Designing a minibinder against a threonyl-tRNA synthetase editing domain

The target is a threonyl-tRNA synthetase editing domain-containing protein from the Microgenomates group.

Target sequence: MKGLIWNCKTVAWKNGEKLYKKKNNCLLVYICCESGDKGKQIKQTVRRIIQLNNKRYNKNKVIIFPFAHLSNNIMPGHHAKEIMLNISEMLQRTSSVSVMDFNVSKEVKIHLLPENKDVSYFSY

Starting binder sequence: GLSAKEKYLLLIYLMVMMFPGYESKEKIKEMSKEEVEADIEQKFKEEGYSLRTKIKVKEDEIEVTMIIRPLPGVPFDPFGYYVKKN

The two are predicted to dock like this:
Amino acid sequence: MKGLIWNCKTVAWKNGEKLYKKKNNCLLVYICCESGDKGKQIKQTVRRIIQLNNKRYNKNKVIIFPFAHLSNNIMPGHHAKEIMLNISEMLQRTSSVSVMDFNVSKEVKIHLLPENKDVSYFSY
Amino acid sequence: GLSAKEKYLLLIYLMVMMFPGYESKEKIKEMSKEEVEADIEQKFKEEGYSLRTKIKVKEDEIEVTMIIRPLPGVPFDPFGYYVKKN
Repeated sequence: MKGLIWNCKTVAWKNGEKLYKKKNNCLLVYICCESGDKGKQIKQTVRRIIQLNNKRYNKNKVIIFPFAHLSNNIMPGHHAKEIMLNISEMLQRTSSVSVMDFNVSKEVKIHLLPENKDVSYFSY
Repeated sequence: GLSAKEKYLLLIYLMVMMFPGYESKEKIKEMSKEEVEADIEQKFKEEGYSLRTKIKVKEDEIEVTMIIRPLPGVPFDPFGYYVKKN
């Protein structure tokens, strides 16, 4: 499982023909599910997001961005969707979580805060 | 801390480093902003997708716009993932 965590002032996104959604003061989390990902990778990813949020960002909003371009060994999309929904469910204990739609063209506008370590990478 | 330009270069570097087998990793240090943006867009095109990206750096802020669509004649990914070419 690979991903990016961006500390954002604003994220606005449009899924296909739907209206724009916008969140302020949030973490944008890119997630790529890889073949062989299971409960271990889910737990490691959730723990990393919570740890960074507690230690540095202190955000109560998380946006999950399904983003297959982080690996050459991607999981089939229906399994990846299940894994990302599990990650969302676990994060909802401490955060407001939005998951960008699967199976749609996207337009995303991201406004980053210019702080040290505004971007984090993980690979589990 | 890092300047806005340094944060921009780090962001571009991290995005490029996330593409497996990205052979121009060493070149990024010598590339312009426009060259990196074009190279990322070409990598998406090779996977069957149009990526249009624009990165603006203003003082202490970085704005990223991404538009991701399948190319004409390429099957749309039914699960929100890009379909790998055969």

Every structure and binding outcome here is a computational prediction, not a measurement.

1. If we introduce M15Q/E63Y/M66D/D77T, should we expect the binder to improve? Binder M15 rests on target W6, and M66 lies against target Y30 while pairing backbones with V108. The other two only graze the target. No, expect a steep decline. The variant has no reliable placement, perhaps because the contacts with these aromatic rings are disturbed, though no single mutation can be blamed.

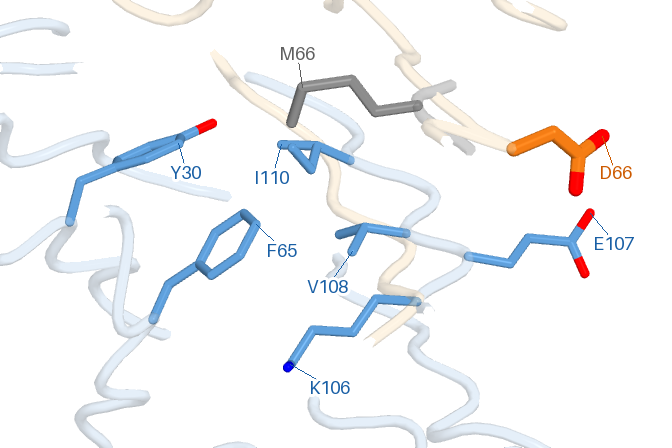
M66D, overlaid on the earlier pose near target Y30, F65 and V108, with the old side chain gray, the new one orange and target residues blue. The close-ups each come from a single predicted structure, whose polar contacts are dashed; the description keeps to bonds found in a majority of the models.

2. Where does I62N/M66K/Y81L/Y82S land relative to the running best, still the starting design? Binder I62 and M66 touch target L112 and Y30. Binder Y81 nestles among target A68, M84, F102 and their neighbors, while Y82 brushes target I74. Far below it, by prediction. No convincing complex forms, plausibly because two hydrophobic strand residues turn polar as the loop loses two rings.

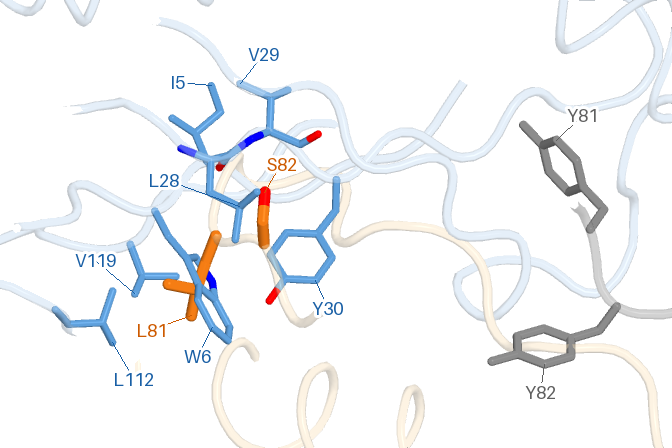
Y81L/Y82S overlaid on the earlier pose, with target W6, Y30, L112 and V119.

3. Briefly, what does M66H/G80N do to binding? Binder M66 sits on the fourth strand against target Y30, and loop residue G80 skims target P66 and F102. It is predicted to impair it. The binder's position is too uncertain to show which mutation is responsible.

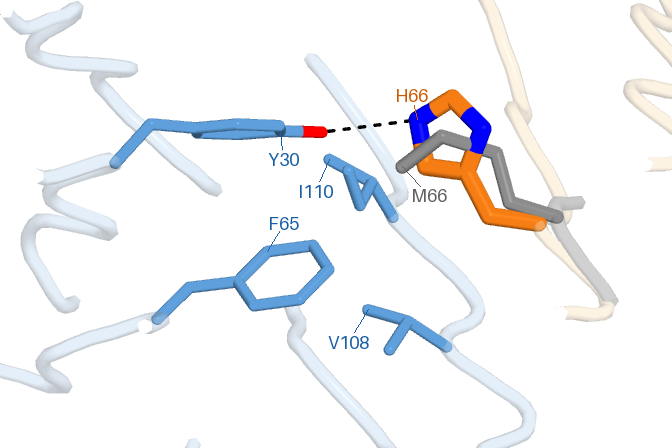
M66H with target Y30, F65, V108 and I110.

4. How would binding shift if the binder took on M15T/M66H? These methionines, on the first helix and fourth strand, cover target W6 and Y30. It is expected to weaken, and again there is no trustworthy pose. Threonine may be too short to reach target W6, but its effect cannot be separated from the histidine's.

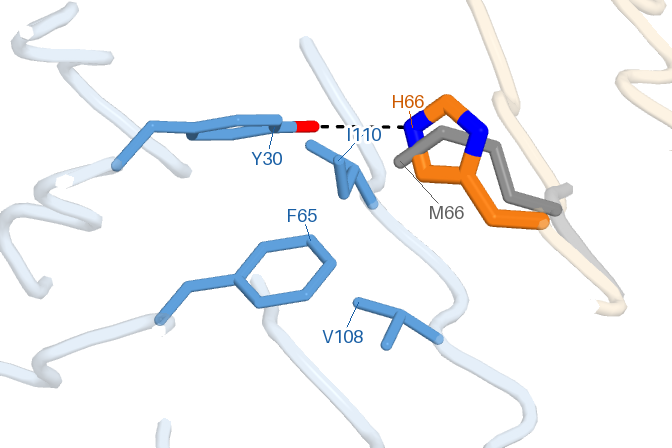
M66H beside target Y30, F65, V108 and I110.

5. Does K7G/I67F/I68V/R69M tend to improve or spoil binding? Binder K7 hydrogen-bonds to the backbone of target P114, while I67, I68 and R69 run along target E107, K106 and S105. It tends to spoil it in the prediction, leaving the placement unresolved. Glycine may loosen the helix, or the altered strand may fit less well.

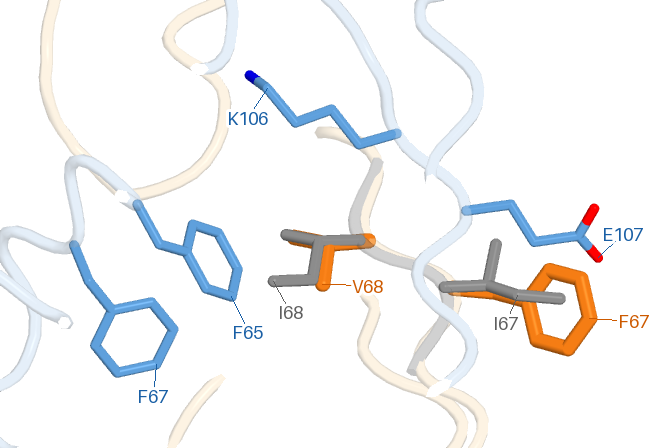
I68V/I67F with target F65, F67, K106 and E107.

6. Should we expect L2F/V64I/I67N/F76H to improve the binder? L2 makes no lasting contact, V64 touches target W6 and I110, I67 meets target E107, and F76 covers target N103 to S105. No, expect no meaningful change. I64 keeps target W6 and the backbone bond to I110, N67 still meets target E107, and H76 comes away. The strand pairing survives, and the phenylalanine's contacts appear dispensable.

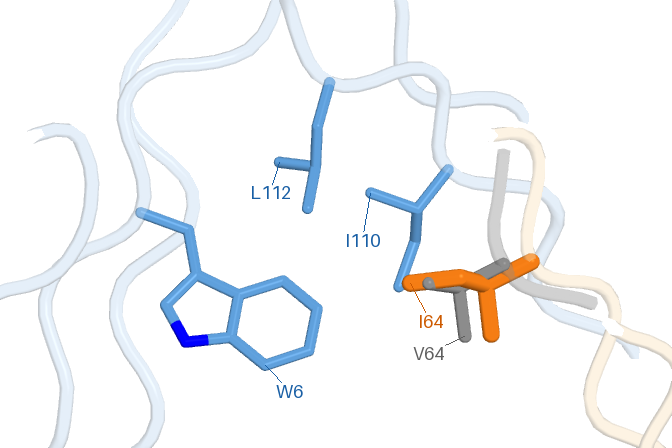
V64I with target W6, I110 and L112.

7. Where does L2D/F76L/Y81W/K84R land relative to the running best? Binder L2 is free of the target, F76 lies along target N103 to S105, Y81 fills the pocket by target M84, and K84 bonds to the backbone of target N72. On par, as modelled. D2 stays free, while L76 and R84 retain target N103 and N72. W81 occupies the pocket and hydrogen-bonds to the backbone of target M75, suggesting that another large aromatic can serve there.

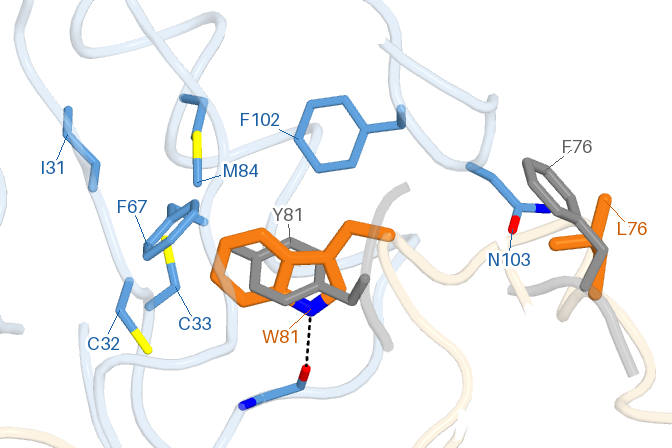
Y81W/F76L with target C33, M75, M84, F102 and N103.

8. In short, what does I67D/F79L/Y81L/Y82L mean for binding? Binder I67 touches target E107 and Y81 holds the pocket, whereas F79 and Y82 contribute little or no contact. It impairs predicted binding, and no dependable pose emerges. Leucine may underfill the pocket, and aspartate may repel target E107.

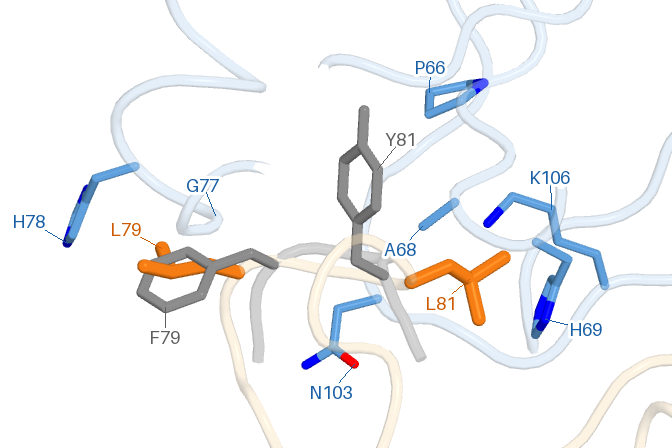
Y81L/F79L with target P66, A68, G77 and N103.

9. How would binding shift with P20F/Y49W/E61H/G80L? Binder P20 touches target S71 and N72, Y49 leans on target H69, E61 forms a salt bridge with target K9, and G80 is marginal. It is not expected to shift. F20 now meets target F67 and H69, W49 and L80 reach target N103, and H61 keeps target H111. Binder D60 takes over the salt bridge, so gains and losses may cancel. The starting design remains the running best.

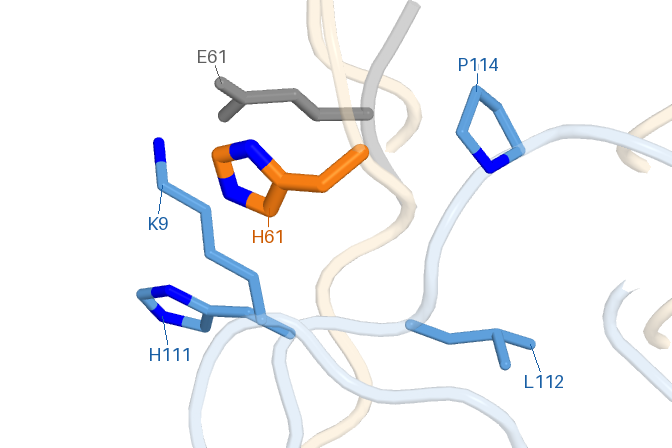
E61H with target K9, H111, L112 and P114.

10. Would F19K/K45P/E63V/M66H improve or spoil binding? Binder F19 rests on target H69, K45 has no stable contact, E63 grazes target I110 and H111, and M66 touches target Y30. It is predicted to improve it, and all four mutations carry forward. In a shifted pose, H66 hydrogen-bonds to target Y30, contacts F65 and keeps the backbone bond to V108. V63, a good strand former, lies against target K109 and H111, while K19 and P45 add little or no contact. Since M66H also appears in the losses at steps 3 and 4, any benefit from it probably depends on the accompanying mutations.

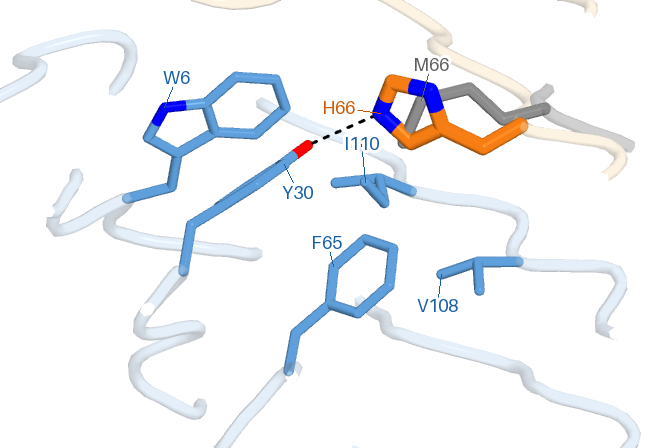
M66H with target W6, Y30, F65, V108 and I110.

11. If we add A4L/V83I, should we expect improvement? Binder A4, on the first helix, just reaches target K117, and loop residue V83 brushes target N103 and V104. Yes, improvement is expected, and both mutations stay. Binder L4 settles on target P114, whereas I83 has no persistent contact. Binder L11 and L14 also gain target L4 and Y121, so a better-seated helix is a plausible explanation.

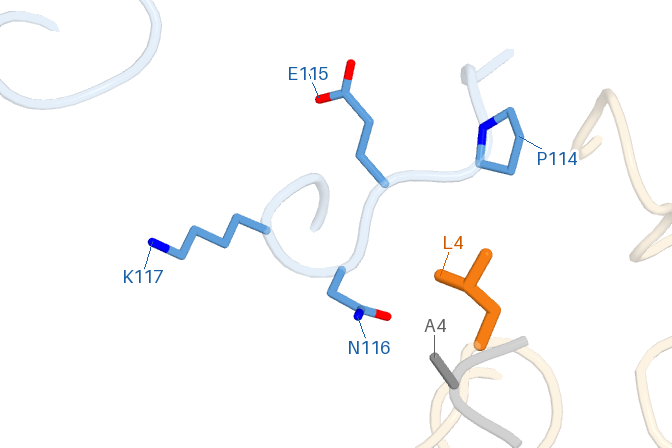
A4L with target P114, E115, N116 and K117.

12. Where does K7F/M18K/F76I/K84Y land relative to this running best? Binder K7 now bonds to target N116 and D118 and touches V119, and M18 meets target L70 and N72. F76 and K84 have no stable partners. Above it, in the prediction, so all four are kept. F7 retains only target V119, and K18 and I76 are unengaged. Y84 lies against target A68, H69 and I74 and hydrogen-bonds to H69. That ring, together with added helix packing by binder L11 and M15, may outweigh the lost polar bonds.

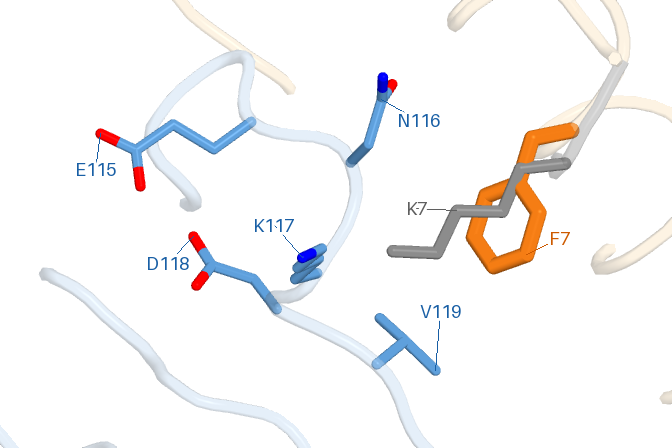
K7F with target N116, D118 and V119.

13. Briefly, how does M17R/K19Y/V64A/F79A affect binding? Binder M17 spans target H69 to N72, V64 sits on target W6 and I110, and K19 and F79 make only glancing contact. It is predicted to impair it severely. The variant finds no reliable pose. Alanine may leave a gap beside target W6, and arginine may fit poorly where methionine lay.

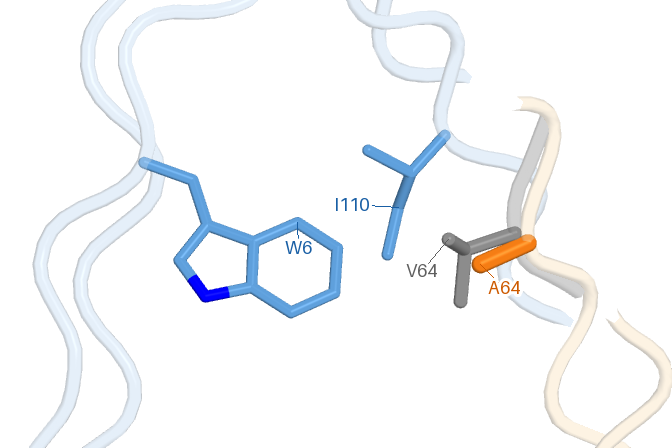
V64A with target W6 and I110.

14. How would binding shift if the binder took on F7H/I62P? F7 touches target V119, while I62 pairs backbones with target L112 and contacts L112 and P114. It is expected to weaken greatly. The pose moves, H7 disengages, and binder L4, Y8 and L11 each lose a contact. P62 keeps its backbone bond and packing with target L112, but proline may still distort the strand as histidine reduces the helix's hydrophobic surface.

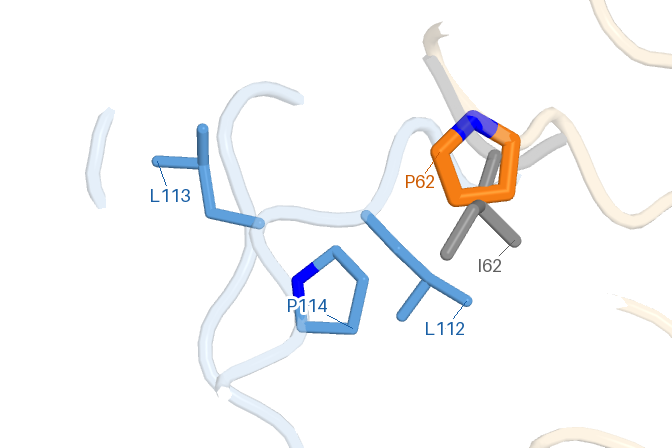
I62P with target L112, L113 and P114.

15. Does I68K/Y81F tend to improve or spoil binding? Binder I68 pairs with and lies against target K106. Y81 now touches target P66 and F67, hydrogen-bonding to the backbone of P66. It spoils predicted binding badly, with no credible complex. Lysine may repel target K106, and phenylalanine lacks the hydroxyl that probably makes the tyrosine's bond.

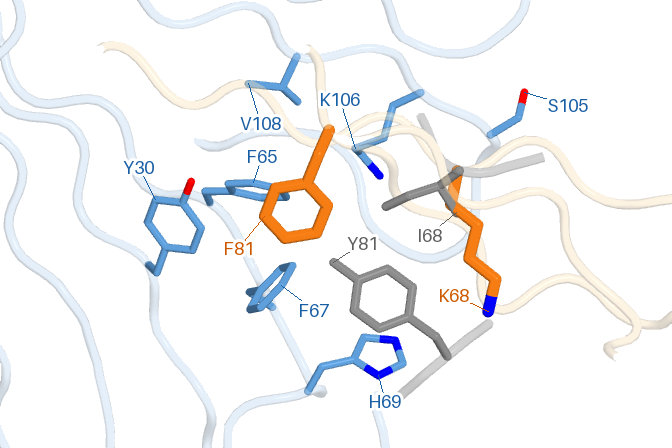
Y81F/I68K overlaid on the earlier pose, with target F65, F67, H69 and K106.

16. Should we expect the binder to improve with L11F/Y81K? Its L11 fits against target L4, W6 and V119, and Y81 against target P66 and F67. No, expect a large decline. The pose shifts, F11 keeps only target W6, and K81 makes no lasting contact. The phenylalanine may be too bulky, and lysine seems a poor substitute for an aromatic ring.

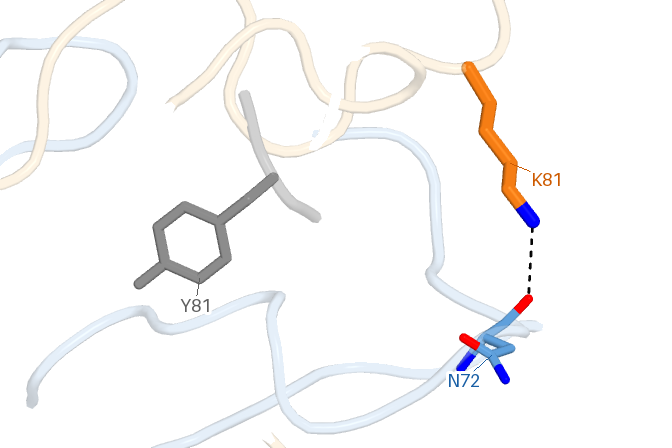
Y81K with target N72, the old binder overlaid on the new pose.

17. Where does L4F/F44Y land relative to the running best? Binder L4 covers target P114, E115 and N116, and F44, on the second strand, touches target H69. Below it, as computed. Y44 adds a hydrogen bond to target H69, but F4 keeps only target P114, and binder M15 and M17 lose some packing. The extra bond apparently does not repay those losses.

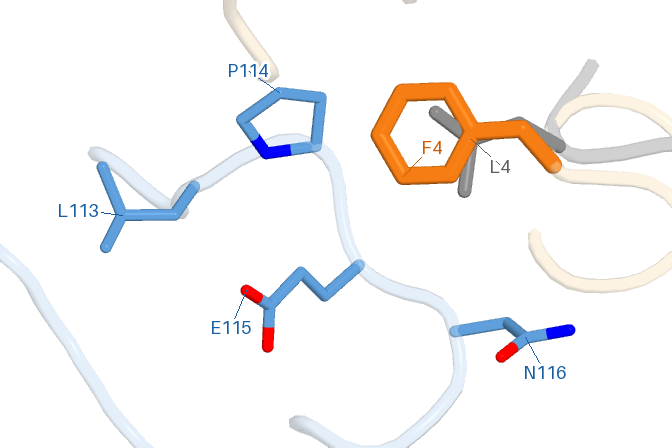
L4F with target L113, P114, E115 and N116.

18. In brief, what does Y8N/K58E/V64R/H66A do to binding? Binder Y8 touches target L112 and V119, and K58 skims target P114. V64 rests on target W6 and I110, and H66 on target Y30, F65 and F67. It is predicted to impair it greatly, leaving no reliable placement. Removing two contacting rings while pushing a charge into a hydrophobic patch is a likely cause.

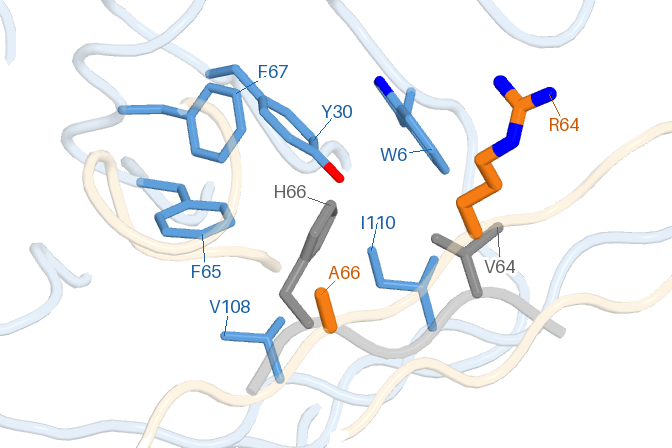
H66A/V64R overlaid on the earlier pose, with target W6, Y30, F65 and I110.

The best design overall comes from step 12 and is predicted to bind far better than the start. It carries A4L/K7F/M18K/F19K/K45P/E63V/M66H/F76I/V83I/K84Y.

Final binder sequence: GLSLKEFYLLLIYLMVMKKPGYESKEKIKEMSKEEVEADIEQKFPEEGYSLRTKIKVKEDEIVVTHIIRPLPGVPIDPFGYYIYKN

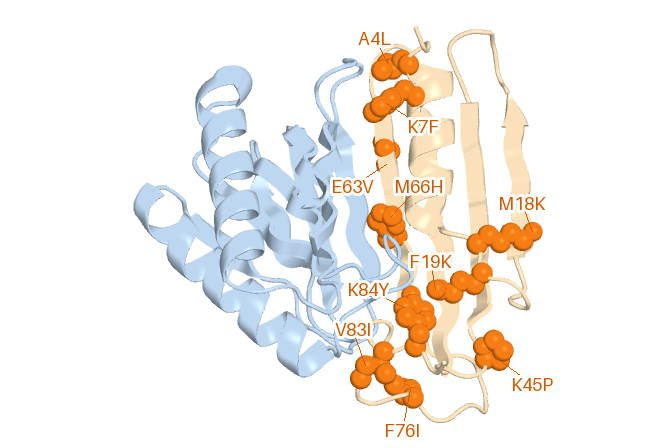
The whole final complex, with the target pale blue, the binder pale orange and side chains that differ from the start as orange spheres.

What does this target want from a binder? Every step changes several residues, so preferences at single positions are inferences. The predictions favor a strand whose positions 62, 64, 66 and 68 pair backbones with target L112, I110, V108 and K106. Branched hydrophobic side chains suit binder positions 62, 63, 64 and 68. At 66, histidine can both pack and hydrogen-bond against target Y30, given suitable surroundings.

They also favor a hydrophobic helix face, with binder L4 on target P114 and binder F7, Y8, L11 and M15 across the patch around target W6 and V119. Binder M17, F44, Y49, L51 and Y84 surround target H69. The binder's last loop does best with aromatics that can also hydrogen-bond: in the final model, Y81 holds target P66 and F67, while Y82 occupies the pocket by target M84 and F102.

The predictions disfavor variants with proline or asparagine at binder position 62, alanine or a charge at 64 or 66, or lysine at 68. They likewise argue against enlarging the leucines at 4 and 11 to phenylalanine, making 15 polar, or replacing Y81 with leucine, phenylalanine or lysine.